How does a small helical protein grip a surface that is part helix and part loop, with glycines and prolines among its tryptophans and charged groups? That is the problem posed by this site on a polyketide cyclase. Every structure and effect on binding here is a model's prediction, presumably a reasonable guess, and none has been measured.

The target sequence: MSDIKEIANSFFEDCEVGKGWEVCKNYCLEDASFSSHAAPLLKTSTIEGYADWMQGVCSILPDCSYEIKSVTVDEDSKQVSFFAVFSGTHTEEGGPVPPTGLKGSVDYVYALEFSEDKIKHLTKIWNPHYFNKQIGWE

The starting binder, a 68-residue minibinder: LEELIERRLGSIPKEELDALTSEEALERYVRRRMFLVFHVYEGFPAEEARRIAEEAVRRAVAARRAAQ

Co-folded model of the target and the binder:
């Protein structure tokens, strides 16, 4: 039996530095779903869409990084949840304003649901306005 | 949508646009920059953000040709 915590950690590490769907799809069901109530992700409904979005984020914030504060496994529901901090500095083109040079960080929660050894759903929870204000995107 | 495209195009410094002396360079720059802002910041799905970026390219090229 594969350890879903190990799989979840590997997915998190690859996805959250912007490696994109071509790398991240190996952990997931082909049509794995996604949801977030954060404004920039309201229309994103697949992990593929999220992974490509995250790749775009890291193109604009090339020093993007994370700090995992805790990982919780619920074996009965086959879920792995992360409490983490995302950081990045606006140094590349592609935002709503020219590069600001400002650094931001934001707490977030990242809940993965598994079907056997494959990720079937990701829910991401954070406050995008809080992060955007720090980097000058308002 | 059209007003937002004009606003985001207008946010590109004139100096950066003027440095792009060929239409191919202008198209490449505008396409990438507009795709990223509409996809990452505005939250349009990638396919729609690509269509928006192509519209922005058409507008930028038309504006340059009109100024010649």
């Amino acid at each position: 039996m594969s350890d879903i915590k190990e799989i979840a950690n590997s997915f998190f590490e690859d996805c959250e530095v912007g490696k994109g769907w071509e790398v991240c799809k190996n952990y997931c069901l082909e049509d794995a779903s996604f949801s977030s109530h954060a404004a920039p992700l309201l229309k994103t409904s697949t992990i593929e869409g999220y992974a490509d979005w995250m790749q775009g984020v890291c193109s604009i914030l090339p020093d993007c990084s994370y700090e995992i504060k805790s990982v919780t496994v619920d074996e009965d529901s086959k879920q792995v949840s992360f409490f983490a901090v995302f950081s990045g500095t606006h140094t590349e083109e592609g935002g709503p304003v020219p590069p600001t040079g400002l650094k931001g960080s934001v707490d977030y929660v990242y809940a993965l649901e598994f079907s056997e050894d494959k990720i079937k759903h990701l829910t991401k929870i954070w406050n995008p306005h809080y992060f955007n204000k720090q980097i000058g995107w308002e | 949508l059209e007003e937002l495209i004009e606003r985001r195009l207008g946010s590109i410094p004139k100096e950066e646009l003027d440095a792009l002396t060929s239409e191919e360079a202008l198209e490449r720059y505008v396409r990438r920059r507009m795709f990223l802002v509409f996809h990452v910041y505005e939250g349009f799905p990638a396919e729609e953000a690509r269509r928006i970026a192509e519209e922005a390219v058409r507008r930028a090229v038309a504006a340059r040709r009109a100024a010649q």

The target's helices contribute Trp53, Gly56, Val57 and Ile60, while its loops supply Lys43, Trp137 and the stretch from Glu93 to Pro98. Each trial alters the parent sequence, meaning the best binder so far.

## Trial 1: Val40Ile

Val40Ile is predicted to diminish binding. The binder's Val40, in helix 3, touches the target's Gly56, Val57, Ile60 and Trp137, and its backbone hydrogen-bonds to Trp53. Isoleucine keeps that bond and leans on Trp53, but loses Val57 and Trp137. One extra carbon may be too much for this spot, and a new hydrogen bond from the binder's Arg8 to the target's Pro96 backbone does not compensate.

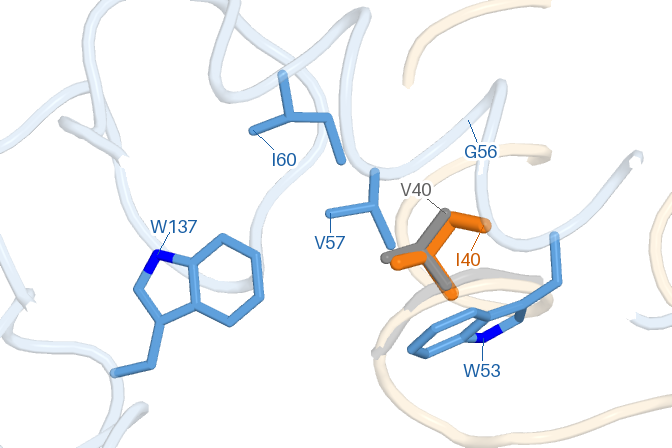
Val40Ile beside the target's Trp53, Gly56, Val57, Ile60 and Trp137, with the old side chain gray, the new one orange and target residues blue. Dashes in these pictures mark polar contacts in a single prediction; the description keeps to bonds found in a majority of the models.

## Trial 2: Ser11Val + His39Gln

With Ser11Val + His39Gln, computed binding goes up. In helix 1, serine only grazes the target's Pro96, whereas valine settles against Val97 and Pro98, a natural match of nonpolar groups. In helix 3, glutamine rests on the target's Trp53 as histidine did. The binder's Arg33 and Leu36 also gain contact with the target's Glu93 and Gly56, respectively. Neither substitution is tested alone, so the credit stays with the pair, and both enter the parent sequence.

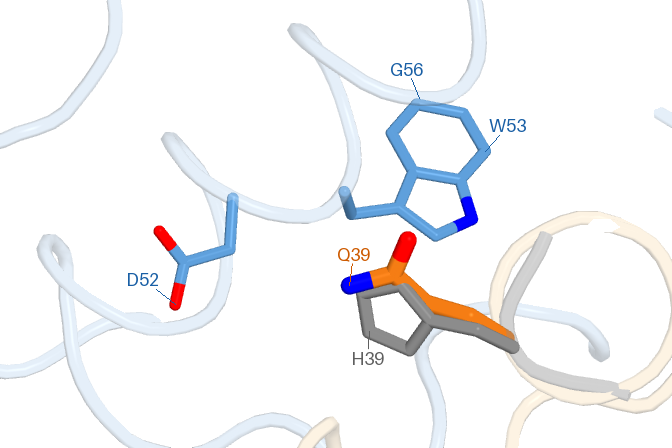
His39Gln near the target's Asp52, Trp53 and Gly56.

## Trial 3: Val40Ile + Tyr41Phe

Val40Ile + Tyr41Phe is predicted to diminish binding sharply. This time isoleucine keeps valine's nonpolar partners but loses the backbone hydrogen bond to the target's Trp53. Next door, phenylalanine still lies against the target's Pro96 and Trp137 and reaches Glu138, but it lacks the hydroxyl that lets tyrosine bond to the Trp137 backbone. Losing both hydrogen bonds plausibly explains the drop.

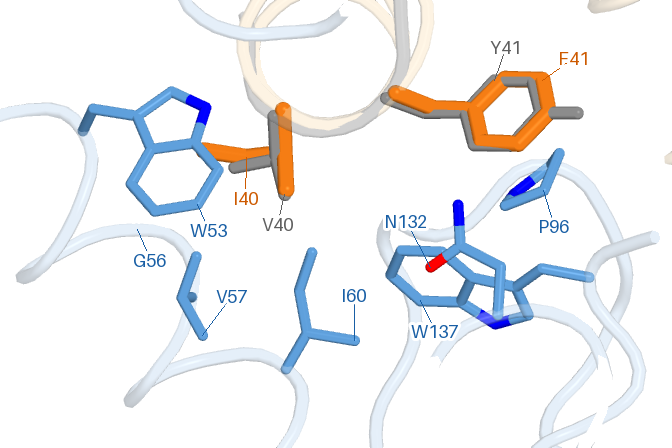
Val40Ile + Tyr41Phe with the target's Trp53, Ile60, Pro96 and Trp137.

## Trial 4: Val40Gly + Tyr41Phe

Computed binding falls steeply with Val40Gly + Tyr41Phe. The model cannot place this binder reliably, so its contacts are unknown. Glycine removes the side chain that sat among the target's Val57, Ile60 and Trp137 and tends to destabilize helices, while phenylalanine again lacks tyrosine's hydroxyl.

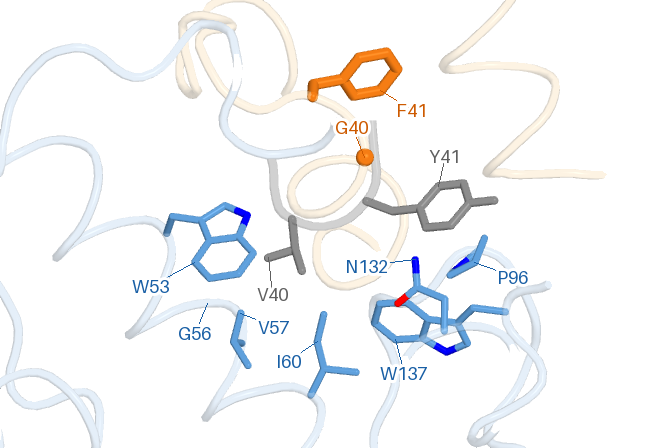
Val40Gly + Tyr41Phe laid onto the parent's pose, near the target's Val57, Ile60, Pro96 and Trp137.

## Trial 5: Val40Leu + Phe44Tyr

Val40Leu + Phe44Tyr brings a large drop in computed binding. Leucine reaches the target's Trp53, Gly56, Val57 and Ile60, but gives up Trp137 and the hydrogen bond to Trp53. The binder's Leu36 also leaves the target's Gly56, suggesting that the longer side chain shifts the helix. In the following loop, phenylalanine only brushes the target's Lys43, and tyrosine finds no lasting partner.

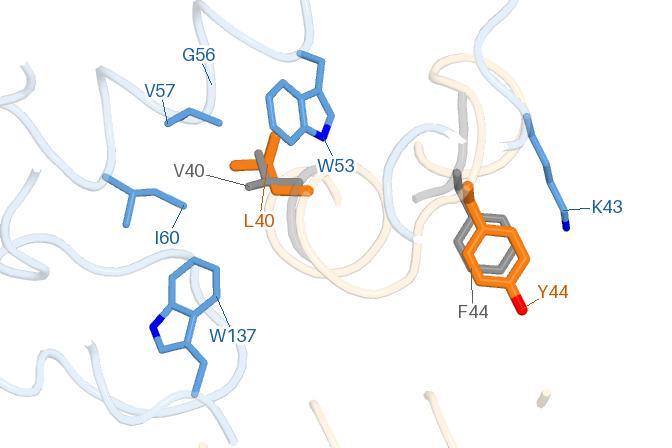
Val40Leu + Phe44Tyr with the target's Lys43, Trp53, Ile60 and Trp137.

## Trial 6: Leu36Gly + Val37His

For Leu36Gly + Val37His, computed binding goes down a long way. In helix 3, leucine spans the target's Gly56, Ile60 and Gly94, while glycine merely skims Gly94. Histidine keeps valine's backbone hydrogen bond to Gly94 and its contact with Pro96, but loses Gly95. The binder's Val11 and Pro13 come away from the same target loop. New hydrogen bonds from the binder's Arg32 to the target's Ser59 and Glu93 appear to be a poor trade for so much packing.

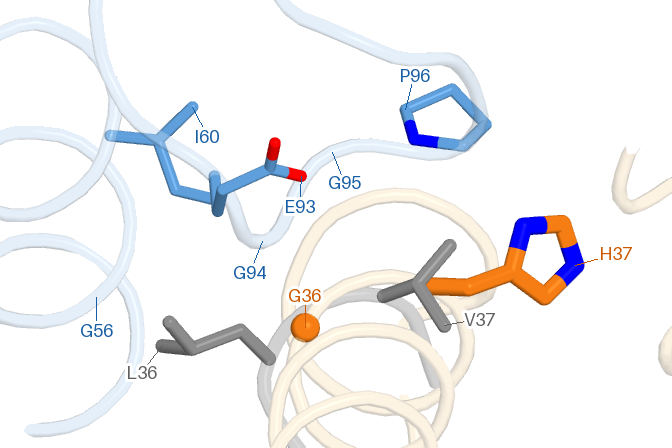
Leu36Gly + Val37His near the target's Gly56, Ile60 and Gly94 to Pro96.

## Trial 7: Glu16His + Val40Leu

Glu16His + Val40Leu is predicted to diminish binding greatly. Histidine removes a negative charge in helix 2 near the target's Glu93, which should ease repulsion, and the binder's Tyr29 gains a hydrogen bond to that glutamate. But leucine again loses the target's Trp137 and the bond to Trp53, and the binder's Pro13, Arg33 and Leu36 each shed a contact. Any benefit from histidine could be masked.

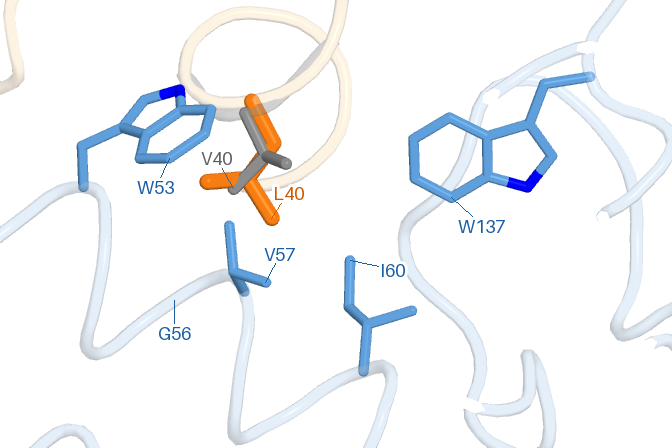
Val40Leu among the target's Trp53, Gly56, Val57, Ile60 and Trp137.

## Trial 8: Arg33Asn + Val37His

With Arg33Asn + Val37His, computed binding goes down markedly. Arginine in helix 3 forms a salt bridge with the target's Glu93, which short, neutral asparagine cannot replace. Histidine again loses the target's Gly95, and the binder's Val11 leaves Val97 and Pro98. Although the binder's Arg8 gains a hold on the target's Pro96, the grip on this loop seems weaker overall.

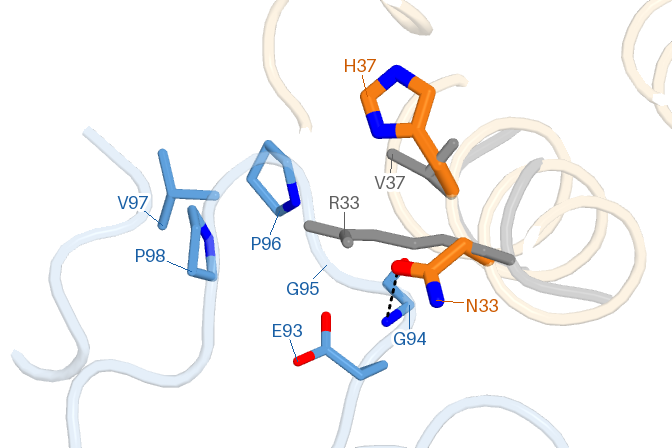
Arg33Asn + Val37His along the target loop from Glu93 to Pro98.

## Trial 9: Arg8His

Arg8His is predicted to boost binding. From helix 1, the long, flexible arginine makes only glancing contact with the target's Pro96, whereas histidine sits against it. Aromatic rings often pair well with proline, which may explain the gain. His8 joins the parent sequence.

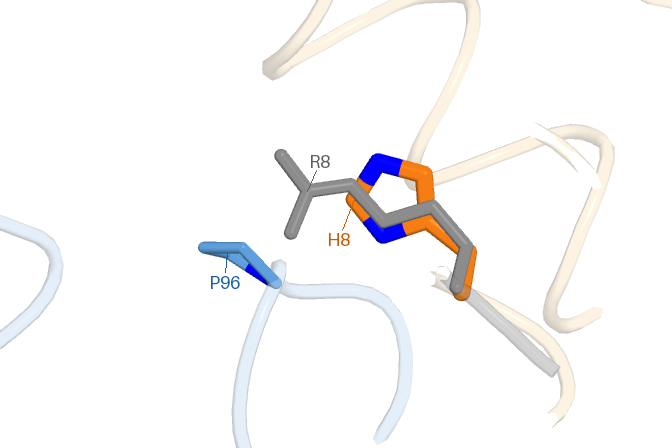
Arg8His beside the target's Pro96.

## Trial 10: Gln39Ser + Gly43Glu

Gln39Ser + Gly43Glu sends computed binding far down, and the model finds no trustworthy placement for the binder. Serine may be too short to reach the target's Trp53 as glutamine does. The binder's Gly43 lies in a loop just within reach of the target's Pro40 and Lys43, where a side chain might crowd the target or strain the turn. Both explanations are guesses.

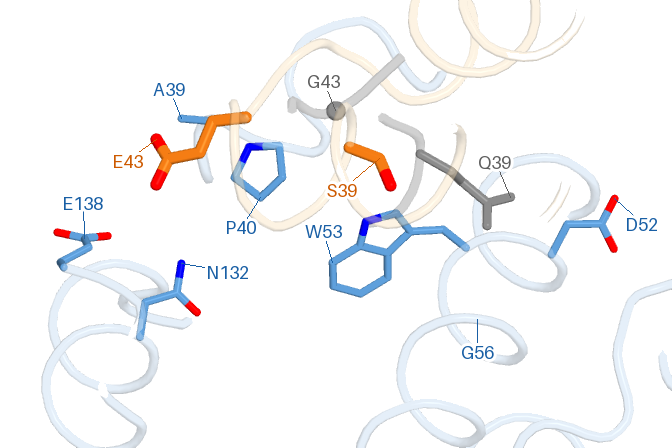
Gln39Ser + Gly43Glu near the target's Pro40, Asp52 and Trp53.

## Trial 11: Arg32Leu + Gly43Asn

Computed binding goes down heavily with Arg32Leu + Gly43Asn. In helix 3, leucine loses arginine's faint contact with the target's Ser59 and Glu93. Asparagine touches the target's Pro40 and Leu41 and hydrogen-bonds to Thr44 and the Pro40 backbone. However, the binder's Gln39 leaves the target's Trp53, and its Pro45 leaves Lys43. The new contacts may come at the price of displacing their neighbors.

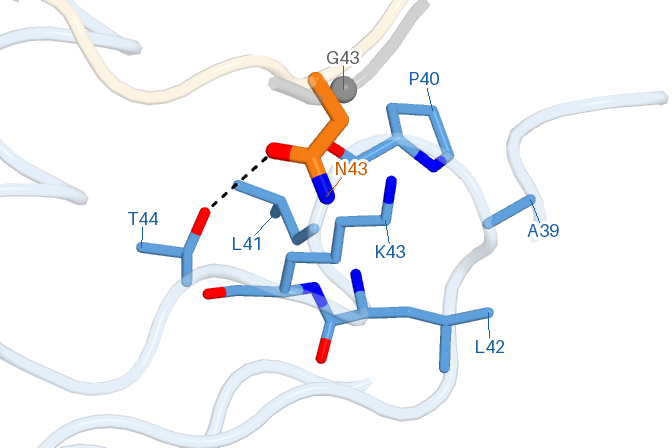
Gly43Asn beside the target's Pro40, Leu41, Lys43 and Thr44.

## Trial 12: Ala25Glu

Ala25Glu leaves computed binding about the same. Neither side chain at this helix 3 position makes lasting contact with the target, so the added charge probably has little to act on. The parent sequence keeps alanine.

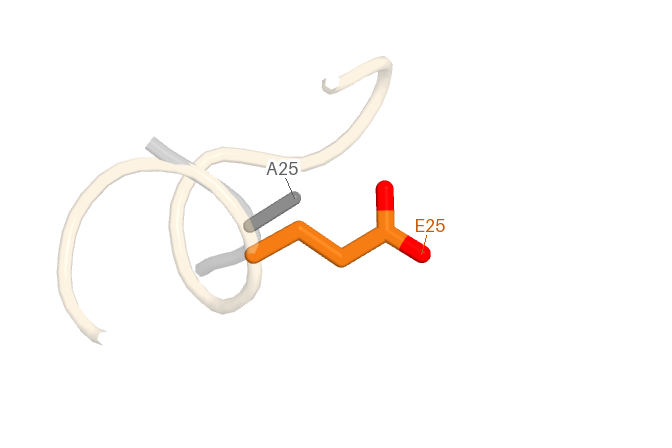
Ala25Glu, with no target residue close enough to draw.

## Trial 13: Val37Tyr

Val37Tyr is predicted to diminish binding. Like histidine, tyrosine keeps the backbone bond to the target's Gly94 and the contact with Pro96 but loses Gly95. The binder's His8 gains a hydrogen bond to the Gly95 backbone and its Leu36 reaches the target's Ser59, while its Val11 slips off Val97. A large ring may keep this loop from seating closely.

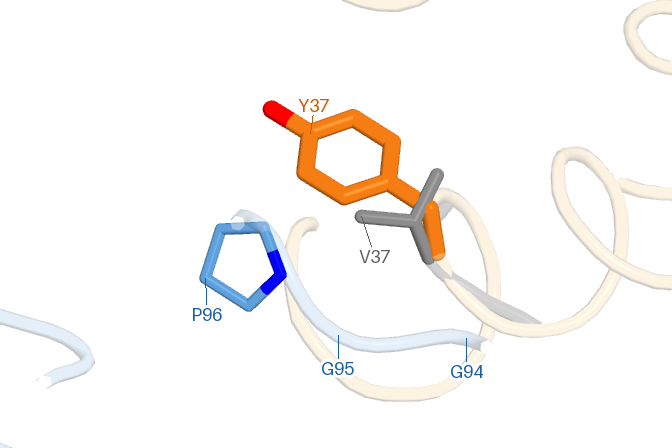
Val37Tyr against the target's Gly94, Gly95 and Pro96.

## Trial 14: Val37Leu

With Val37Leu, computed binding goes down. Leucine preserves all of valine's contacts with the target's Gly94, Gly95 and Pro96. The losses lie in helix 1, where the binder's His8 parts from the target's Pro96 and its Val11 from Pro98. Every larger residue tried at position 37 comes with lost Val11 contact, suggesting that bulk here holds helix 1 away from the loop.

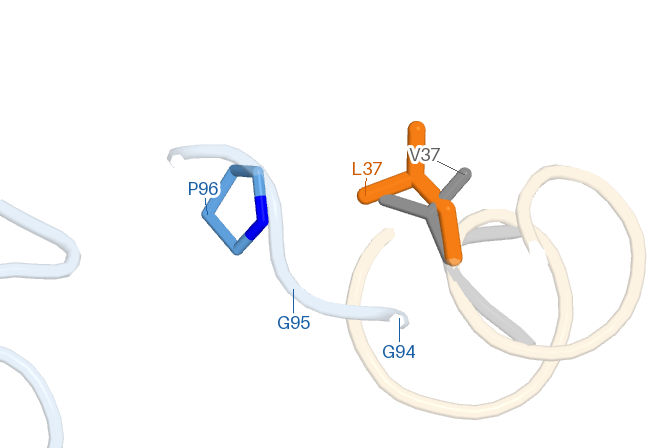
Val37Leu next to the target's Gly94, Gly95 and Pro96.

## Trial 15: Val11Leu + Leu36His

Val11Leu + Leu36His is predicted to diminish binding substantially. Leucine at position 11 loses the target's Val97 and Pro98 and just brushes Pro96, so nonpolar character alone is apparently not enough. The more polar histidine at position 36 keeps the target's Ile60 and Gly94 but loses Gly56, and the binder's Gln39 lifts off Trp53. Either substitution could be responsible.

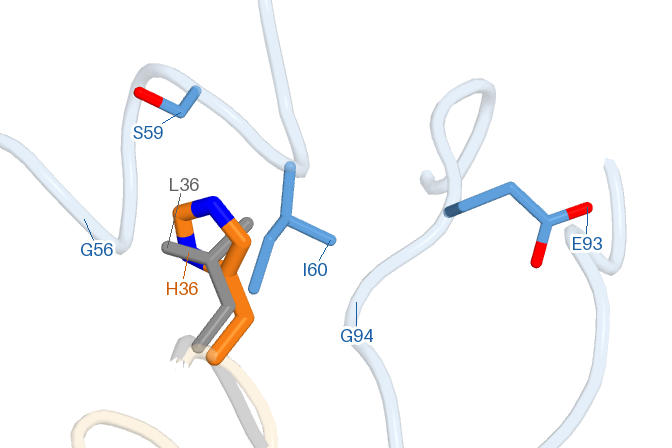
Leu36His near the target's Gly56, Ser59, Ile60, Glu93 and Gly94.

## Trial 16: Arg28Glu

Computed binding is essentially unchanged by Arg28Glu. This helix 3 position has no persistent target partner before or after, which probably explains why reversing its charge matters so little. Arginine stays in the parent sequence.

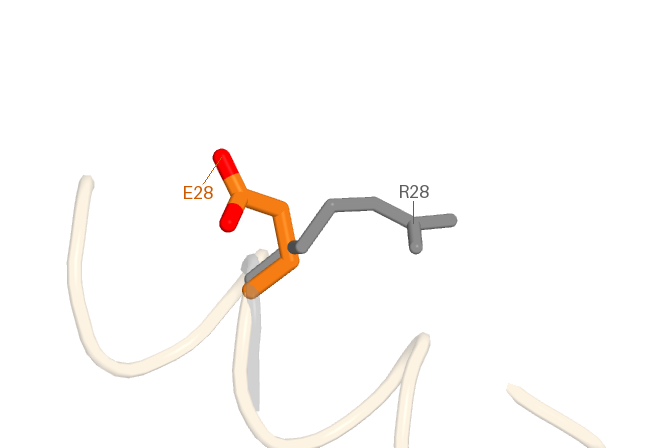
Arg28Glu, with no target residue near enough to show.

## Trial 17: His8Leu

His8Leu lowers computed binding. Leucine touches the target's Pro96 just as histidine does, so the contacts do not explain the difference. A flat ring may simply suit proline better than the side chain of either leucine or arginine.

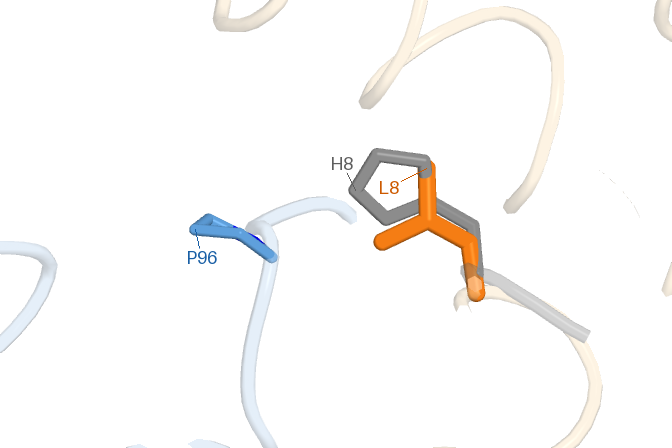
His8Leu beside the target's Pro96.

## Trial 18: Val40Gly

Val40Gly is predicted to diminish binding severely, and the binder's position becomes uncertain. With Tyr41 intact this time, the glycine alone is enough to cause a large drop. It presumably leaves a gap against the target's Val57, Ile60 and Trp137, and may loosen helix 3.

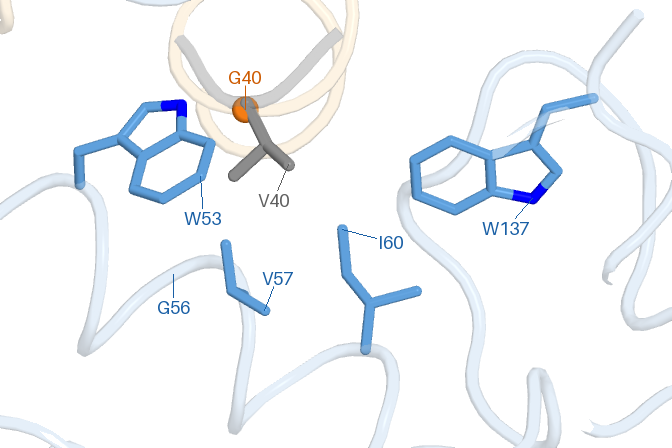
Val40Gly laid onto the parent's pose, near the target's Trp53, Gly56, Val57, Ile60 and Trp137.

## The design and its site

The best design carries Arg8His + Ser11Val + His39Gln. It is predicted to bind far better than the starting binder, and its interface is modelled with confidence.

Its sequence: LEELIERHLGVIPKEELDALTSEEALERYVRRRMFLVFQVYEGFPAEEARRIAEEAVRRAVAARRAAQ

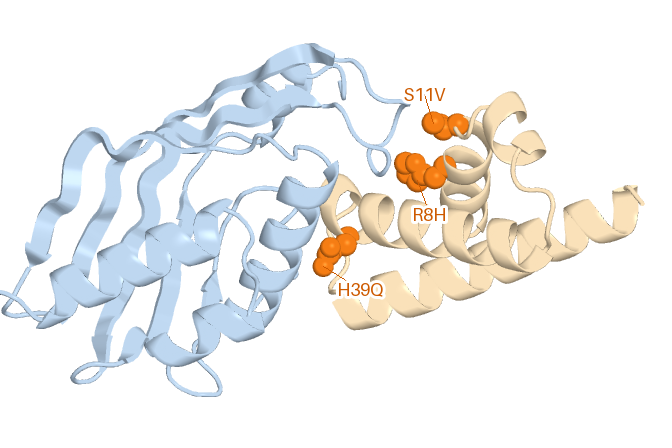
The whole complex, with the target pale blue, the binder pale orange and the side chains that differ from the start as orange spheres.

The predictions favor a close fit along helix 3, with compact valines at binder positions 40 and 37. Val40 nestles among the target's Gly56, Val57, Ile60 and Trp137, and Val37 lies against the loop from Gly94 to Pro96. Larger side chains fare worse at both positions, as does glycine at 40. Helix 1 adds to the predicted grip through a histidine at position 8 against the target's Pro96 and, probably, a valine at 11 against Val97 and Pro98.

Evidence from paired substitutions is less direct, but it favors keeping the binder's Leu36 on the target's Ile60, Gln39 on Trp53, Arg33 in its salt bridge with Glu93, and Tyr41 bonded to the Trp137 backbone. It also favors glycine at binder position 43, while positions 25 and 28 each tolerate glutamate. Above all, the predictions argue against adding bulk or new hydrogen bonds at the expense of the existing close packing.